Engineer: The target is ribosomal RNA small subunit methyltransferase G from Actinomycetota, and the binder is a 64-residue minibinder.

Target sequence: MTPSTRWTGCRRSRRARTPAVGWSSSPHDDDGDPCRTRWPRFRRGHRHVGPPSMTSTSPLVEVLERARTLGVLGPGPVADHIVHADRFVQALSVLPEGSQVVDLGSGGGIPGLVIAERCPHLQVVLLDAMARRTTLLVEAVARLGWEERVSVVLARAEDAGRDAVMRGAFDAVTARSFGPPATVAECAAPLLRVEGLLIVSEPPDQPDRWPVEGLEPLGLRPERTTIGGLQVLRQFERCPERFPRRVGVPAKRPLF

Starting binder: RIQYIIVLPIVDKNGKLIGSEVFSVTRTPETSDEEIRRRIRAMMQYRRDYSRELREFREELRRR

Predicted complex (target, then binder):
Amino acid sequence: MTPSTRWTGCRRSRRARTPAVGWSSSPHDDDGDPCRTRWPRFRRGHRHVGPPSMTSTSPLVEVLERARTLGVLGPGPVADHIVHADRFVQALSVLPEGSQVVDLGSGGGIPGLVIAERCPHLQVVLLDAMARRTTLLVEAVARLGWEERVSVVLARAEDAGRDAVMRGAFDAVTARSFGPPATVAECAAPLLRVEGLLIVSEPPDQPDRWPVEGLEPLGLRPERTTIGGLQVLRQFERCPERFPRRVGVPAKRPLF
Amino acid sequence: RIQYIIVLPIVDKNGKLIGSEVFSVTRTPETSDEEIRRRIRAMMQYRRDYSRELREFREELRRR
């Protein structure tokens, strides 16, 4: 297989969902002209991107307001969600250009979409197990024009952590409201490269939620951070192959 | 089942966004690790090539 045939082969298909090499369009979007010209592309779209808001609201705020309206963002103003997400941005400031970050259980795109906006030097993967949420995230990426550096993955975290492409692939994993510490740790550690960072939201005044003894079998250690409301953990050695356990077990029978 | 999804913008001759095309690679139990890696690599290379050509096209339009 050669990479060069992907572009021209896609142009020959009458089905918009059939690119040159074994790909399909998903989530399903049936609006499209199945052919893509070599360059430039002039056609009716496969997916209509709706007109922008008539207000002066930023495109990111508009996307997040839609997520809130559809019930995938959680309660409270979008501005508060952005403030919380900016803490993750601060924690990610140590990562060099081209670093790969996965937002675990991204939902309506917090913190993932805010990270993508604030950190254009990073490659961002938005991971969620729910097709309805990943459909919304796909719409968001298209509307925001971030297709070069933001990808969406529909998967359970446990399946992603055993997948040959995703296992050990990430410089950082972010998680907000994904689950208790043991569940998050077991789902995240398999995705991290050695020396990668797990960055998670943390409730105030909760001591000892991240015990060293419980984390060490996963290859994780907590690190001190000055960023309020977050815990940072470092993957000091490769997560053992026995982790993550099969889908559902990390939540049902947490390691610690 | 893991579904890797990318989005490619569709633009008119003036470089304006008029839609998007969504592509995915789906891992099934029958898909070998080697095959899924090959498909993902091809999809990501396709995105890179497409994005480069789109940037060059928009750059050319801006200079007119």

Where does it sit on the target?

Analyst: Along the target strand containing V152 and L154, which pairs with the binder's first strand. The binder's helix spans from target A164 and V165 to E147 and E148. All structures and outcomes here are computed rather than measured, with each effect judged from a predicted interface. Each design is compared with the reference, the best so far, which is initially the starting binder.

Engineer: Explain what E53→Y does to binding.

Analyst: It leaves predicted binding about the same. Neither glutamate nor tyrosine holds a steady target contact at this position on the binder's helix. The pose shifts and binder R39 meets target G9, with no evident benefit, so the reference stays.

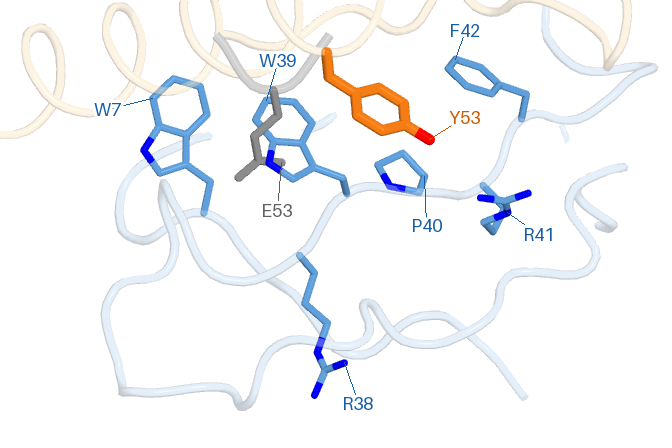
E53→Y near target W7, W39 and R41, with the old side chain gray, the new one orange and target residues blue. In every panel, a dashed line is a polar contact in that particular model; the text counts only contacts that most of the models share.

Engineer: Will the target be bound less tightly after I10→Y?

Analyst: Yes, less tightly, in the prediction. I10, on the binder's first strand, rests against target R43 and G45. With tyrosine the binder cannot be placed reliably, so poor accommodation of the larger ring is only a possible explanation. I10 is kept.

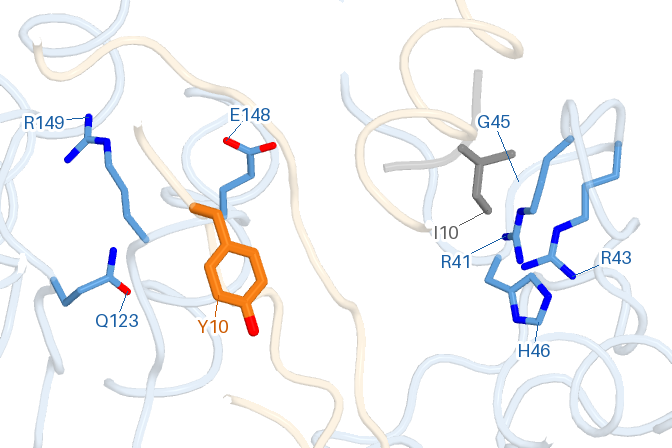
I10→Y, laid onto the earlier pose, with target R43 and G45.

Engineer: What would you expect A42→P to do to binding strength, if anything?

Analyst: Probably weaken it greatly. Binder A42 has no steady target contact, yet the proline design has no dependable pose. Proline lacks a backbone amide hydrogen and may disrupt the helix that carries several contact residues. Alanine stays.

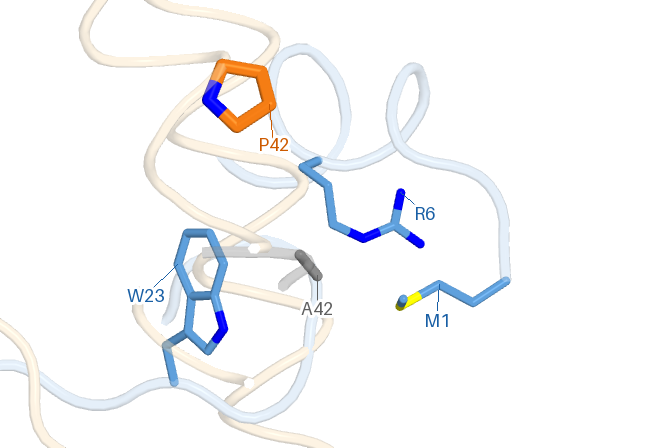
A42→P, laid onto the earlier pose, with target M1, R6 and W23.

Engineer: What's the binding outcome of I40→Y?

Analyst: A large predicted improvement. Both side chains reach from the binder's helix to target V165. As the pose shifts, binder I36 also meets V165, while binder Y4 and V7 gain contacts with target V153 and V141, respectively. Binder F23 leaves target C10, and binder R47 loses its hydrogen bond to target S151. The broad ring may cover the nonpolar valine better and help seat its neighbors. This design becomes the reference.

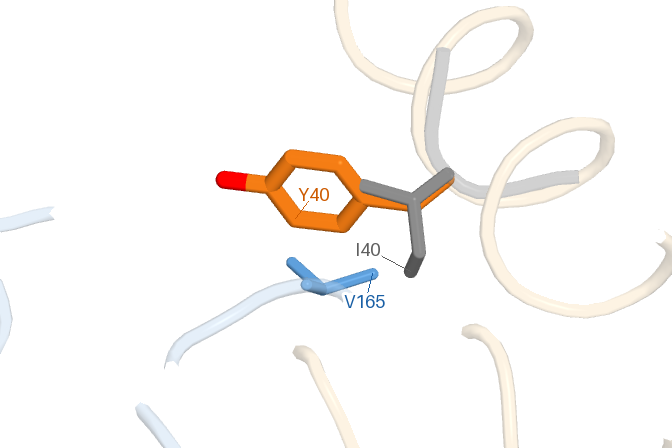
I40→Y beside target V165.

Engineer: Explain how Y50→T affects binding.

Analyst: It leaves modelled binding essentially unchanged. Binder Y50 lies against target R41 in the starting design, but has no stable partner in the current reference, and threonine finds none. Binder R47 loses a hydrogen bond to the backbone of target V150 at no clear cost. Y50 remains.

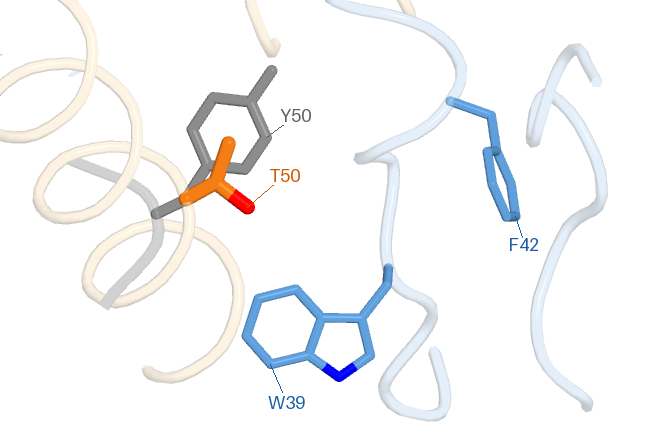
Y50→T with target W39 and F42.

Engineer: Will the target be held less tightly after E21→Y?

Analyst: No, about equally tightly, as predicted here. E21, on the binder's second strand, only grazes target T37. Tyrosine settles against target W23, while binder F23 loses contact with target C35. The gain and loss may cancel, and the reference keeps E21.

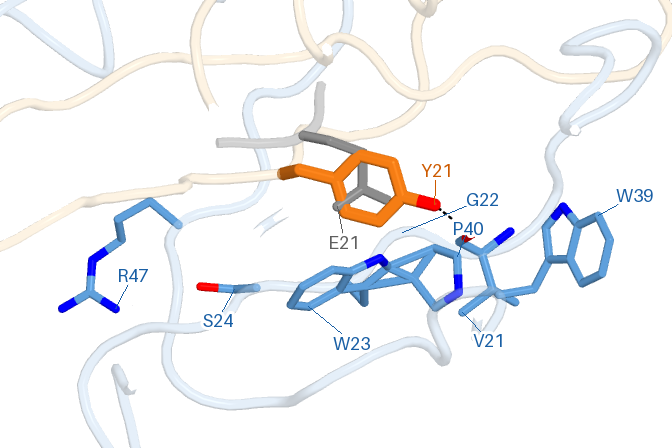
E21→Y with target W23, W39 and P40.

Engineer: What should S24→V do to the strength of binding?

Analyst: Probably nothing much, going by the prediction. The second-strand serine brushes target P27, and valine makes no lasting contact. Binder Q3 gains packing against target L154, while binder Y4, V7 and F23 each lose a contact in the shifted pose. The replacement is not carried forward.

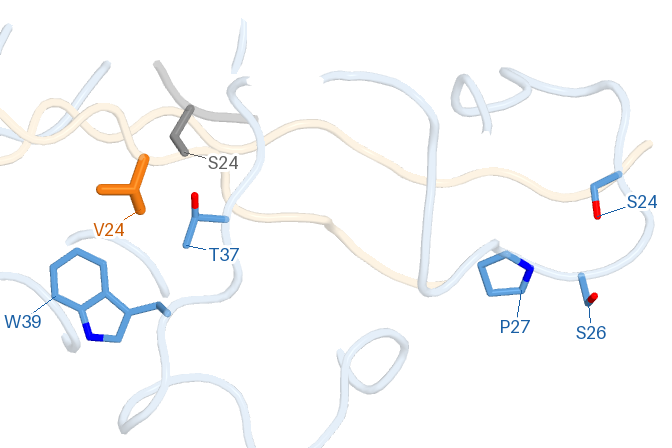
S24→V with target S26, P27 and T37.

Engineer: What's the outcome for binding with E21→Q?

Analyst: A large predicted reduction, with no trustworthy pose. The faint contact between binder E21 and target T37 does not explain it. Nor does losing the negative charge alone, since tyrosine is also neutral and is tolerated here. E21 stays.

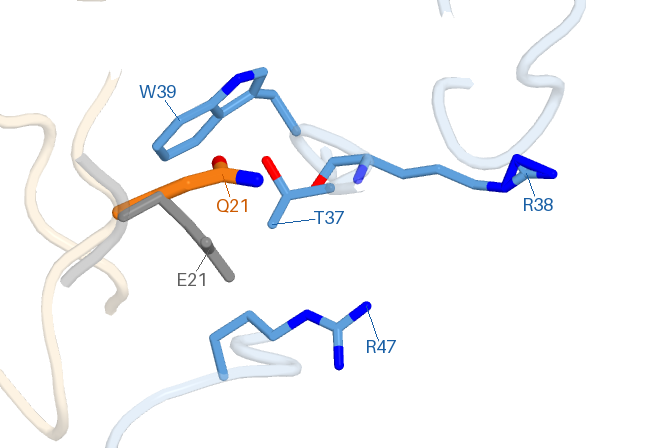
E21→Q, laid onto the earlier pose, with target T37, R38 and R47.

Engineer: Explain what V25→E does to binding.

Analyst: It leaves computed binding much as it is. Neither residue at this second-strand position steadily touches the target. Elsewhere, binder L17 meets target G145 and binder R47 trades a hydrogen bond with target V150 for one with Q123, while binder Y4 and F23 lose some packing. The rearrangement brings no net advantage, so V25 remains.

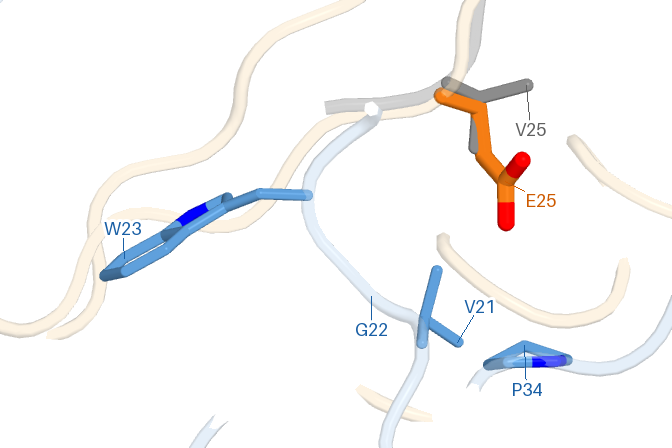
V25→E with target V21, W23 and P34.

Engineer: Will the target be bound less tightly after V7→Y?

Analyst: Yes, much less tightly, by the prediction. V7, on the binder's first strand, nestles against V138, V141 and A142 of the target. Tyrosine packs against target V141, A142 and E147 and adds hydrogen bonds, including to the backbones of V141, W146 and E147, but it leaves V138 and the pose shifts. I infer that this nonpolar patch suits a compact side chain, and that extra hydrogen bonds cannot make up for a poorer fit. V7 is kept.

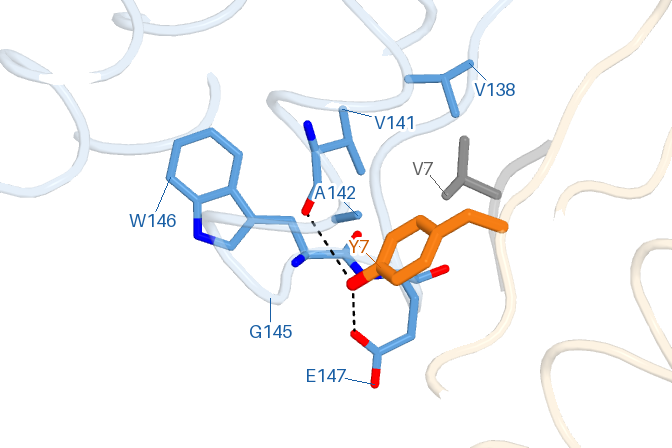
V7→Y with target V138, V141, A142 and E147.

Engineer: What would you expect from S51→F, if anything?

Analyst: Probably stronger binding, according to the prediction. Serine on the binder's helix touches target E148, whereas phenylalanine lies against both E147 and E148. Glutamates have nonpolar carbons beneath their charged tips, and the ring may exploit these. The gain comes despite lost packing at binder I5, V7 and F23. The reference now carries I40→Y + S51→F.

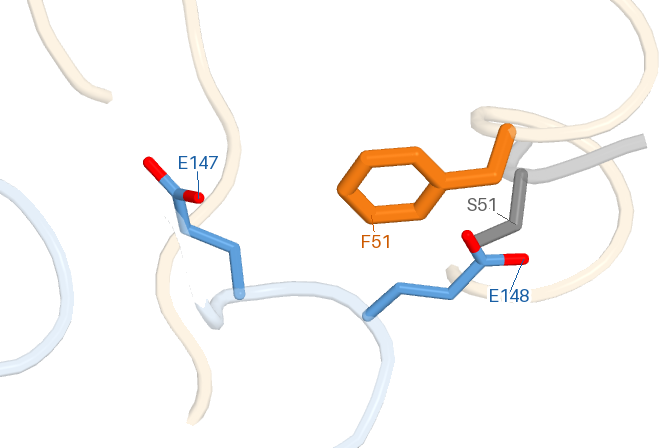
S51→F beside target E147 and E148.

Engineer: What's the binding outcome of K16→W?

Analyst: No meaningful shift is predicted. K16, in a binder loop, just skims target R43, and tryptophan finds no regular partner. A large ring seems to offer little without a surface to rest on. The reference keeps lysine.

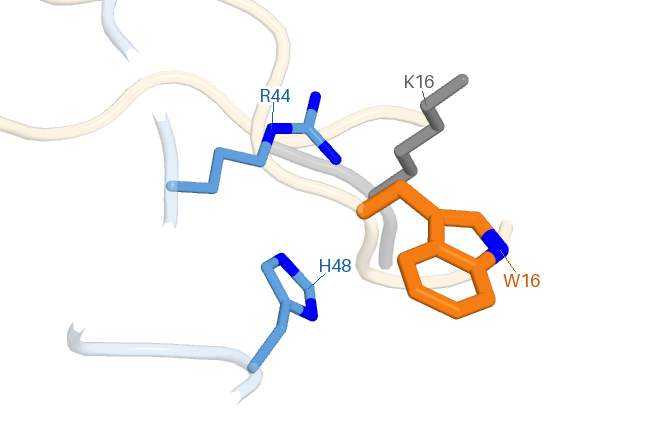
K16→W with target R44 and H48, the old binder laid onto the new pose.

Engineer: Explain the effect of R47→E on binding.

Analyst: It impairs predicted binding. From the binder's helix, R47 donates hydrogen bonds to the backbone of target E147 and E148 and leans on E148. Glutamate retains only a glancing contact with E147. It cannot donate those bonds and brings negative charge toward an acidic loop, either of which could explain the loss. R47 stays.

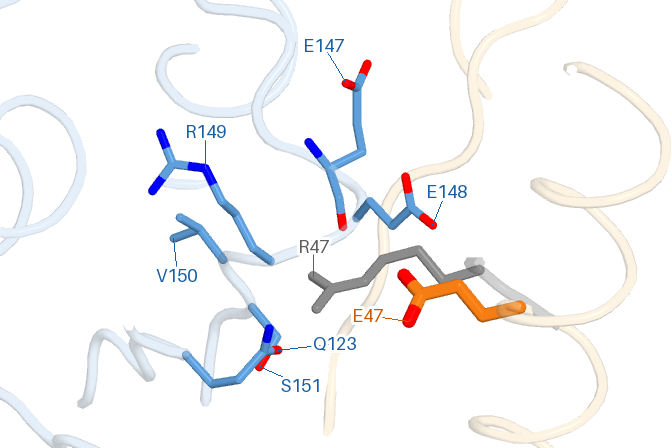
R47→E with target E147, E148 and V150.

Engineer: Will the target be held less tightly after R55→Y?

Analyst: No, it is expected to be held about as tightly. R55, farther along the binder's helix, forms a salt bridge with target E148, and tyrosine has no persistent contact. That bridge therefore appears dispensable, perhaps because binder R47 and F51 already engage the same loop. The reference is unchanged.

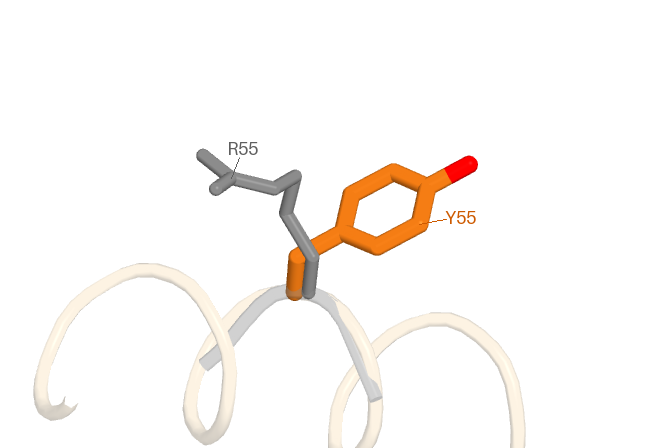
R55→Y, the old binder laid onto the new pose, with no target residue close enough to draw.

Engineer: What would you expect I10→L to do to binding strength?

Analyst: Probably nothing. In this reference, binder I10 has no steady target contact. Leucine lightly touches target R12, and binder E21 meets target R36. A similar aliphatic residue may fit more easily than tyrosine, though the two replacements are judged against different references. I10 remains.

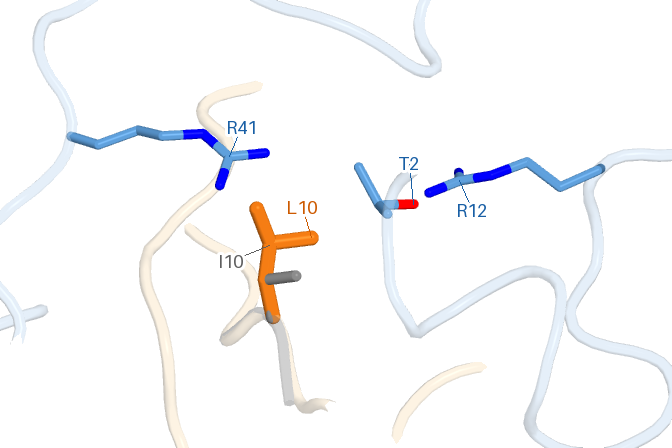
I10→L with target T2, R12 and R41, the old binder laid onto the new pose.

Engineer: What's the binding outcome of A42→E?

Analyst: No meaningful change in the prediction. Neither alanine nor glutamate engages the target steadily from this helix position. Its tolerance of a larger, charged residue supports the inference that proline's penalty comes from the backbone. A42 stays.

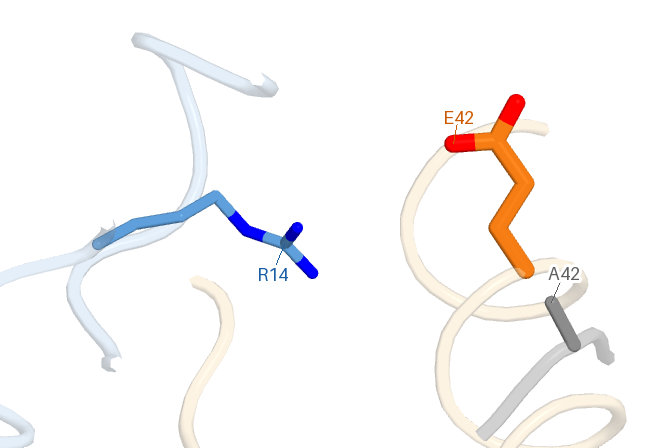
A42→E with target R14.

Engineer: Which design ranks best overall?

Analyst: The one with I40→Y + S51→F. Its predicted binding is far better than the starting binder's, and its interface is modelled with confidence.

Its sequence: RIQYIIVLPIVDKNGKLIGSEVFSVTRTPETSDEEIRRRYRAMMQYRRDYFRELREFREELRRR

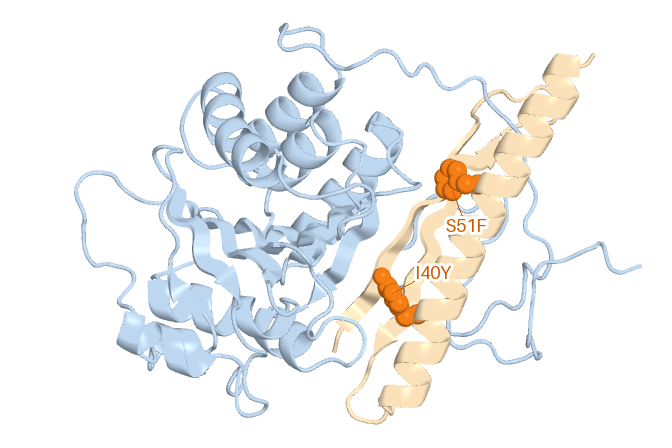
The whole final complex, with the target pale blue, the binder pale orange and the side chains from I40→Y + S51→F as orange spheres.

Engineer: What does this target want from a binder?

Analyst: The predictions favor a paired strand with close packing at both ends. Binder Q3 and I5 make backbone hydrogen bonds to target L154 and V152. At one end, they favor tyrosine over isoleucine at binder position 40, covering target V165 together with binder Y4 and I36. Binder Y4 and R27 also make polar contacts with target D163, although no replacement tests their importance.

At the other end, they favor compact, nonpolar valine at binder position 7 against target V138, a hydrogen-bond donor such as arginine at 47, and an aromatic ring at 51, the latter two facing target E147 and E148.

In the binder, they disfavor tyrosine at 7 or 10, proline at 42, glutamate at 47 and, for unclear reasons, glutamine at 21. Other replacements at positions with little target contact make little predicted difference, as does giving up the salt bridge at binder position 55.